# Antibody Fv design against a bacterial Crp/Fnr family transcriptional regulator

Target sequence: ESVLRSLTEVHCWVLDPDFVERVLDESGQKAKYLLSNLLYTRKVYFKASKRNFMKKELRIRACLKEIGLYMGRVTKDKEFILPDEINNSILAQYANATREYTNIIVLKLRKEGILDDSHKPWVIKKIDTL

Starting heavy (HC) and light (LC) chains, each numbered sequentially: VH: QVQLVQSGAEVKKPGASVKVSCKASGYTSTDLKIHWVRQAPGQGLEYMGWINLNSGETNYAQKFQGRVTMTRDTSISTVYMEVRRLRSDDTAVYYCATIGGNDDVWGQGTLVTVSS VL: DIVMTQSPSSLSASVGDRVTITCRASQNVFKLLHWYQHEPGKAPKLLIYAADELDGGVTSRFSGSGSGTDFTLTISTLQPEDFATYYCLQYFSEPYTFGGGTKVDIK

Structure prediction before any mutation:
């Protein structure tokens, strides 16, 4: 929580959150905007937590789970349909891992039946196992 | 398309055990969880746990850990839920269900009455 | 365990009324919440899955909303067949837990 104080008279624009959300929904940019903010915030968190020597596979699994929970659409089967933008490159950036290593983990998750990445959108089939 | 058929009503004395069966049919999943839920007279629904019909893996709500045992027989697509050391407050209708699956389906319920 | 607090515990309403039932989770369950309708002598019936998705074959008079910790089931125009007890169920974390139920009676 932060407190802001003005030292002088301030004139600024105040945007209506409902209007901004409507514009993002109508333009089809809402998922992209939310994903970009989530990826940036997560990237900063992982940089800070590198001092704890978190294993790369655990980071990738945690990031994928967060994307599913915060940005995915849950089905009746407790599967999570991810935003179309999610791919190996974005997941690697979010998890602060190489693309090559992320590809290996994604393949492992596919073989274990946890993730369906055969086409877009990706679907997390077994989120409780991430 | 999934159907769950439960065994009939039971009357038991305190201290006895009861074993309720739930036969599944019409499912296509190789990873089917059967959940158990009960409702005591005048009370709400109470979640008990689940068993995986295919693997036999179980998960029990804390309240029932140690008194409830779930088993299955894959040859007849049937799961069983046993409550041991019955008390009068175990009187309830017991349901099996496929909660959160493509077919959210409930058995017809099994009334278990525990009376001295 | 995640505690699901449902309110009101009971209400009386007339046919045609708009009915609103709430469910509050003790921690974030995201959108992993079902709403069930339960009539005495019958098995529970799923109405709403994933907080706001109408189950197949369920009348559009029912709707759900919410995410995180606060959830609402709304019946837009109450019909005689809607007099029942309604339960929320969180399925985010094991063990799954039901709310205490809301009984909807004829006024």
């Amino acid at each position: 929580e932060s407190v802001l104080r003005s030292l002088t008279e301030v004139h600024c624009w105040v945007l209506d959150p409902d209007f901004v959300e409507r514009v993002l929904d109508e333009s089809g940019q809402k998922a992209k905007y939310l994903l970009s903010n989530l990826l940036y915030t997560r990237k900063v968190y992982f940089k800070a937590s590198k001092r704890n020597f978190m294993k790369k596979e655990l980071r990738i699994r945690a990031c994928l789970k967060e994307i599913g929970l915060y940005m995915g659409r849950v089905t009746k089967d407790k599967e999570f349909i991810l935003p179309d933008e999610i791919n190996n490159s974005i997941l690697a950036q979010y998890a602060n891992a190489t693309r090559e290593y992320t590809n290996i983990i994604v393949l492992k998750l596919r073989k274990e039946g946890i993730l369906d990445d055969s086409h877009k959108p990706w679907v997390i089939k077994k989120i409780d196992t991430l | 398309q999934v159907q769950l058929v439960q065994s009939g009503a039971e009357v038991k004395k305190p201290g006895a055990s009861v074993k309720v069966s739930c036969k599944a049919s019409g499912y296509t999943s190789t990873d089917l969880k059967i959940h158990w839920v009960r409702q005591a007279p005048g009370q709400g629904l109470e979640y008990m746990g689940w068993i995986n019909l295919n693997s036999g893996e179980t998960n029990y709500a804390q309240k029932f850990q140690g008194r409830v045992t779930m088993t299955r027989d894959t040859s007849i697509s049937t799961v069983y839920m046993e409550v041991r050391r019955l008390r009068s407050d175990d009187t309830a209708v017991y349901y099996c269900a496929t909660i959160g699956g493509n077919d959210d389906v409930w058995g017809q319920g099994t009334l278990v009455t525990v009376s001295s | 365990d995640i505690v699901m607090t449902q309110s009101p515990s009971s209400l009386s309403a007339s046919v045609g009324d708009r009915v609103t039932i709430t469910c509050r989770a003790s921690q974030n369950v995201f959108k992993l919440l079902h709403w069930y309708q339960h009539e005495p002598g019958k098995a529970p019936k799923l109405l709403i899955y994933a907080a706001d998705e109408l189950d197949g074959g369920v009348t559009s008079r029912f709707s759900g909303s919410g995410s995180g910790t606060d959830f609402t089931l709304t019946i837009s125009t109450l019909q005689p067949e809607d007099f029942a007890t309604y339960y929320c169920l969180q399925y985010f974390s094991e063990p799954y837990t039901f709310g205490g139920g809301t009984k909807v009676d004829i006024k």

Nothing was measured experimentally: all structures and effects on binding are computed predictions.

## 1. LC F30Y + Y91L

LC F30Y + Y91L was predicted to diminish binding relative to the starting design. LC Y30 lay against target L69 and Y70, as phenylalanine had. LC L91 kept the backbone hydrogen bond to target K78 but lost the tyrosine's packing there, and HC N102 stopped packing against target D77. The pairing left the cause unresolved.

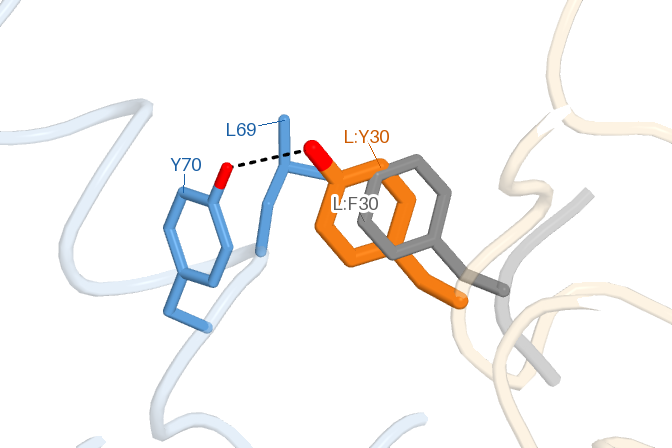
LC F30Y beside target L69 and Y70, with the old side chain gray, the new one orange and target residues blue. The close-ups each come from a single predicted structure, whose polar contacts are dashed; a bond that most other predictions lack is treated as absent in the text.

## 2. HC G101P with LC K31Q + L32R + Y49K

Combining HC G101P with LC K31Q + L32R + Y49K was predicted to diminish binding sharply, and no reliable complex emerged. LC L32 had nestled against target V74, K78 and F80, and LC Y49 against T75 and K76. Positive charges near these target lysines were plausibly unfavorable, although proline could also have distorted CDR-H3.

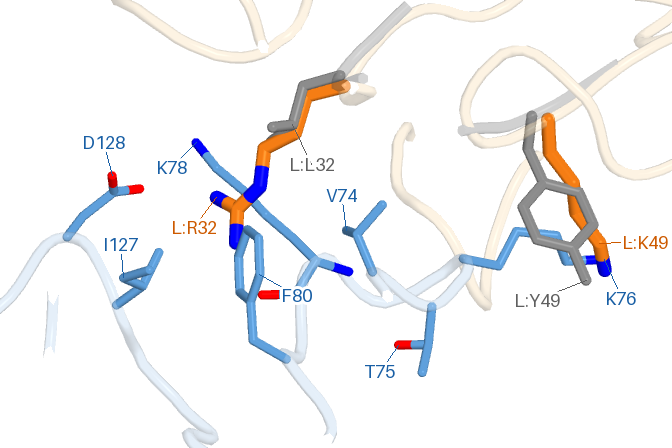
LC L32R + Y49K, overlaid on the earlier pose, near target V74, T75, K76, K78 and F80.

## 3. LC F30L + Y96W

Binding was predicted to diminish with LC F30L + Y96W. The smaller LC L30 reached target L69 but no longer Y70, while the faint contact of LC position 96 shifted from target K78 to D77. LC H34 and Y91 gained hydrogen bonds to the target backbone at K76 and T75, respectively. These apparently did not offset the losses, which included the bonds from HC N102 to target D77 and LC Y91 to target K78.

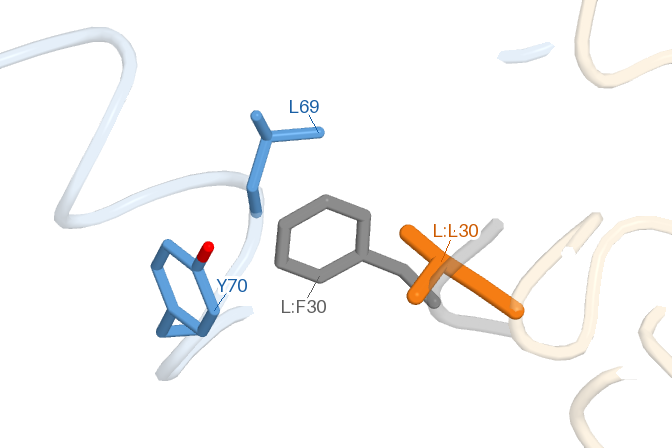
LC F30L beside target L69 and Y70.

## 4. LC F30Y + F92L

LC F30Y + F92L left predicted binding essentially unchanged. LC Y30 again covered target L69 and Y70. In CDR-L3, LC F92 had rested on target L69, whereas leucine only grazed L69, K78 and D128, suggesting some latitude at this position.

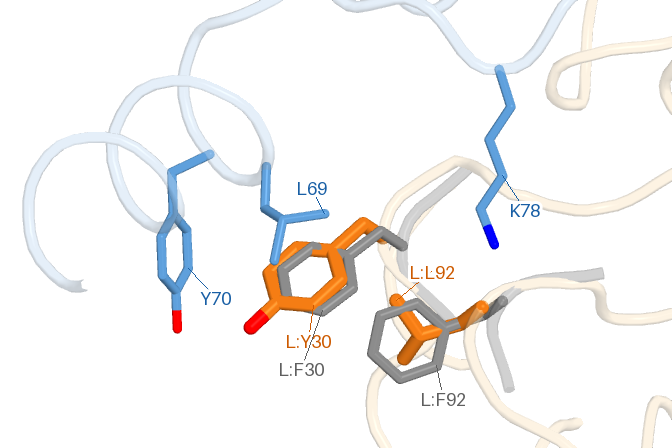
LC F30Y + F92L near target L69, Y70 and K78.

## 5. HC G100N with LC F30N

HC G100N with LC F30N was predicted to diminish binding greatly. The model could not place the antibody with confidence, so any explanation rested on the old contacts. A small polar residue at LC position 30 probably covered target L69 and Y70 poorly. Asparagine may also have crowded HC position 100, where glycine had skimmed target K76, D77 and K78.

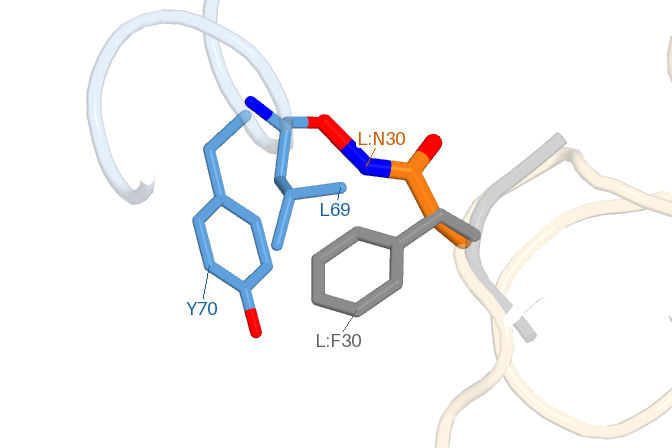
LC F30N beside target L69 and Y70.

## 6. LC A50Y + F92I

For LC A50Y + F92I, binding was predicted to diminish steeply, and the binding mode was uncertain. LC A50 had just brushed target V74, perhaps leaving no room for a ring. Leucine had been tolerated at LC position 92, but the β-branched isoleucine might have fitted differently against target L69.

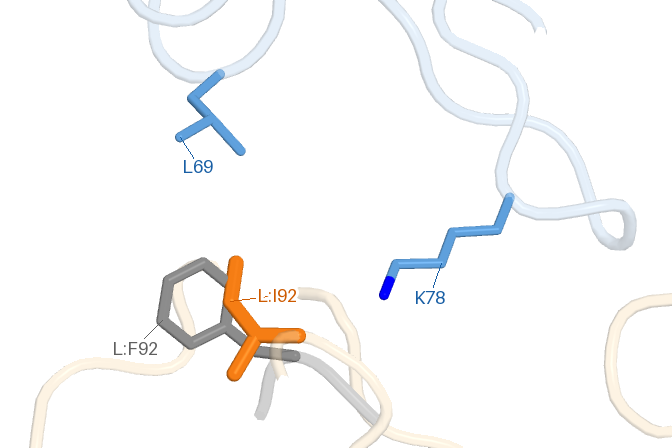
LC F92I near target L69 and K78.

## 7. HC G100Y + G101L with LC V29I + Y91L

Together, HC G100Y + G101L and LC V29I + Y91L were predicted to diminish binding severely, yielding no dependable structure. Both HC glycines had bordered the target's K76–D77 loop, where bulky replacements could have clashed. LC V29 had made no persistent contact, but the tyrosine that packed against target K78 was also removed.

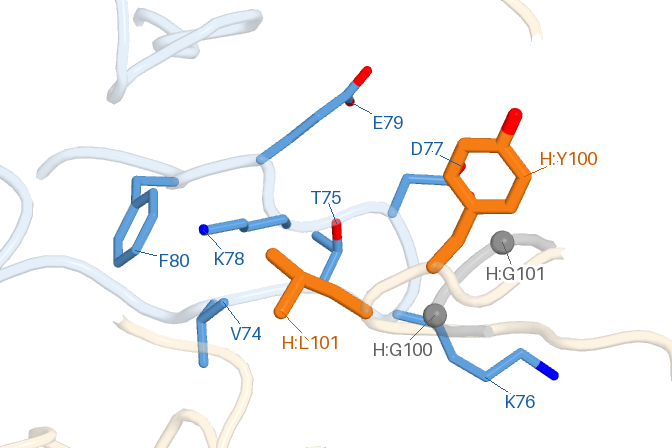
HC G100Y + G101L, overlaid on the earlier pose, near target K76, D77 and K78.

## 8. HC G100N with LC K31N

Pairing HC G100N with LC K31N was predicted to diminish binding drastically, without a credible docked arrangement. LC K31 had made only glancing contact with target V74. Suspicion therefore fell on HC N100, shared with step 5, which may have been too large beside the target loop.

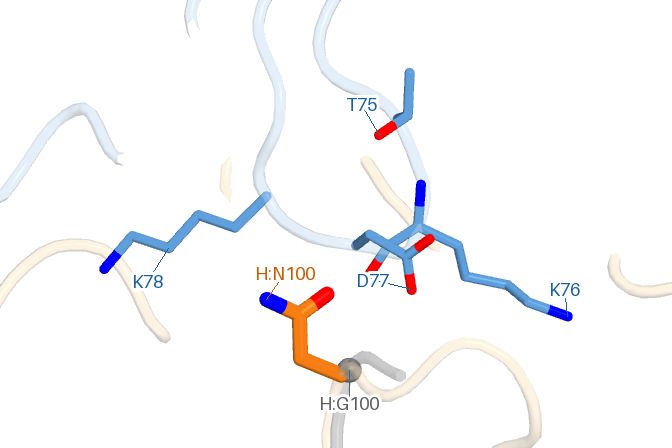
HC G100N, overlaid on the earlier pose, near target K76, D77 and K78.

## 9. LC Y49E + F92R

LC Y49E + F92R was predicted to diminish binding by a wide margin, leaving the orientation unresolved. Charged side chains replaced the rings that had lain against target T75 and K76 (LC Y49) and L69 (LC F92). Variants with either charge at LC position 49 had now fared badly, hinting that its packing mattered more than a possible ion pair.

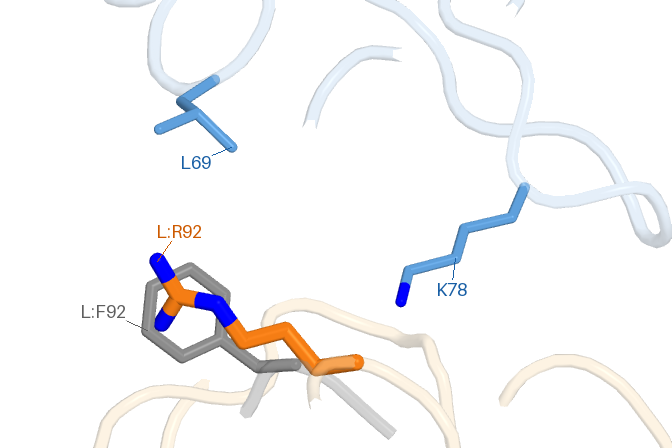
LC F92R near target L69 and K78.

## 10. HC I99V + D103E with LC E53Q + Y91N

HC I99V + D103E with LC E53Q + Y91N was predicted to boost binding and became the best design so far. HC V99 packed against target K76 and the longer HC E103 just reached it, where neither predecessor had made steady contact. LC position 53 stayed off the interface.

LC N91 kept the backbone hydrogen bond to target K78 without the tyrosine's packing, so that loss alone seemed an insufficient explanation for step 1. Closer enclosure of target K76 may have helped, though no edit was isolated.

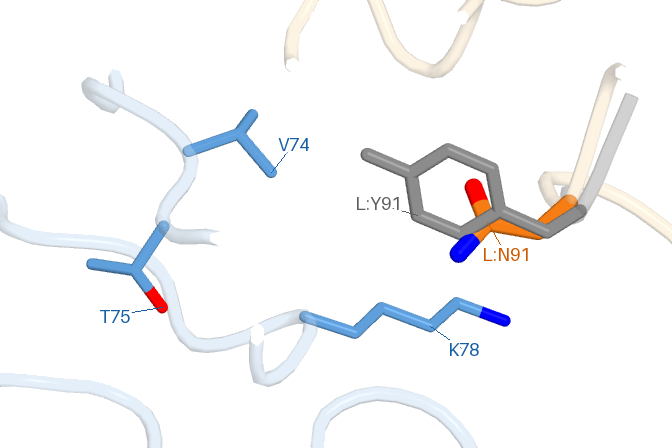
LC Y91N near target V74, T75 and K78.

## 11. HC G100A + G101N

Added to the step 10 design, HC G100A + G101N was predicted to boost binding further, and both edits were carried forward. HC A100 brushed target D77 as glycine had, HC N101 gave up the faint contacts with target K76 and D77, and HC V99 gained packing against D77. Since glycine is unusually flexible, the replacements may have steadied CDR-H3 in a favorable shape.

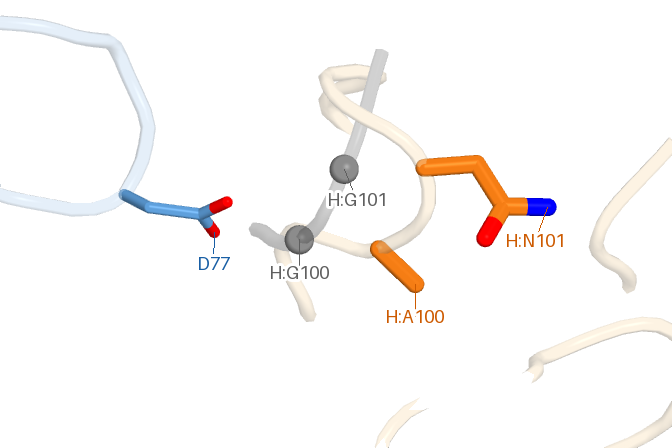
HC G100A + G101N near target D77.

## 12. LC F30Y + L32W

Against the step 11 design, LC F30Y + L32W was predicted to diminish binding dramatically, and no trustworthy complex was obtained. LC Y30 had previously preserved its contacts, making tryptophan the likelier cause. Its indole probably exceeded the space that leucine occupied among target V74, K78 and F80.

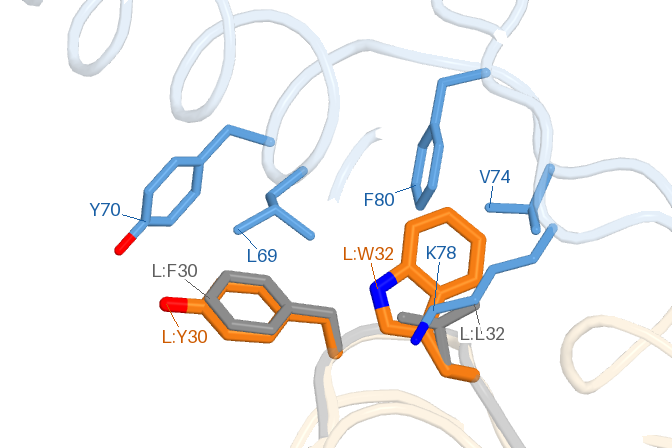
LC F30Y + L32W, overlaid on the earlier pose, near target L69, Y70, V74, K78 and F80.

## 13. HC D31Y + A100L with LC L32V + F92M

Binding was predicted to diminish when HC D31Y + A100L and LC L32V + F92M were introduced. HC Y31 forfeited the salt bridge that aspartate made with target K126 in the best design so far, and HC L100 lost the light contact with target D77. The shorter LC V32 retained target V74 and F80 but not K78. LC M92 preserved both the packing on target L69 and a backbone hydrogen bond to K78, so the other edits seemed more likely responsible.

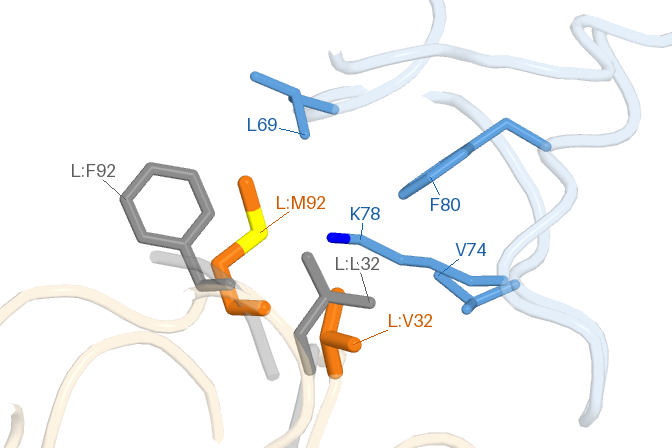
LC L32V + F92M near target L69, V74, K78 and F80.

## 14. LC F30Y + E94N

With LC F30Y + E94N, predicted binding stayed about level, and the edits were not retained. LC Y30 maintained the packing against target L69 and Y70. LC N94 removed a negative charge close to target D128 but formed no stable contact, suggesting that the repulsion had cost little.

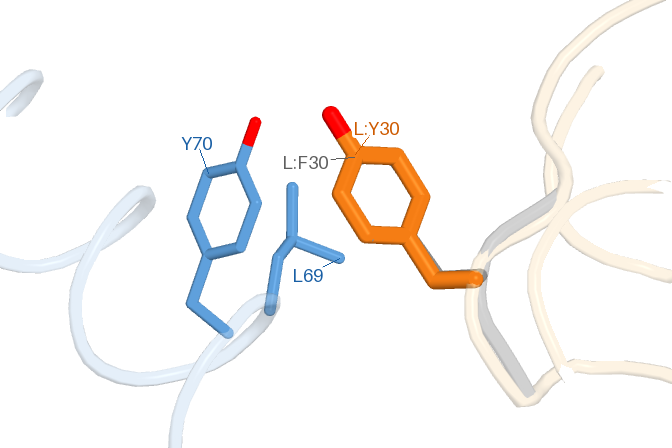
LC F30Y beside target L69 and Y70.

## The final design and the target's preferences

The step 11 design was the best overall, with a confidently modelled interface and far stronger predicted binding than the start. It carried HC I99V + G100A + G101N + D103E and LC E53Q + Y91N.

Final sequences: VH: QVQLVQSGAEVKKPGASVKVSCKASGYTSTDLKIHWVRQAPGQGLEYMGWINLNSGETNYAQKFQGRVTMTRDTSISTVYMEVRRLRSDDTAVYYCATVANNEDVWGQGTLVTVSS VL: DIVMTQSPSSLSASVGDRVTITCRASQNVFKLLHWYQHEPGKAPKLLIYAADQLDGGVTSRFSGSGSGTDFTLTISTLQPEDFATYYCLQNFSEPYTFGGGTKVDIK

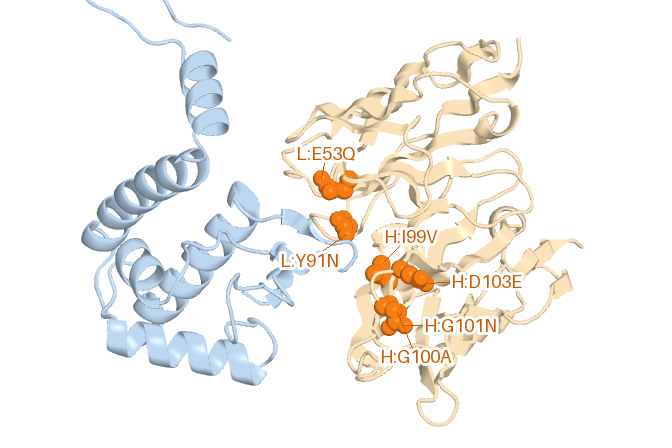
The final complex, with the target pale blue, the binder pale orange and side chains that differ from the start as orange spheres.

The predictions favored close enclosure of target K76. HC V99, LC L46 and LC Y49 packed around it, LC D55 supplied a salt bridge and HC N102 a backbone hydrogen bond. Target K78 was held by backbone hydrogen bonds from LC N91 and F92, and target K126 paired with the acidic HC D31.

On the neighboring nonpolar surface, the predictions favored phenylalanine or tyrosine at LC position 30 over target L69 and Y70, leucine at LC position 32 against target V74 and F80, and a hydrophobic residue such as phenylalanine at LC position 92. Small residues suited LC position 50 and HC position 100.

Because edits always came in groups, the cautions remained inferences. The predictions argued against charges at LC positions 32, 49 and 92, added bulk at LC positions 32 and 50, proline or leucine at HC position 101, and anything larger than alanine at HC position 100.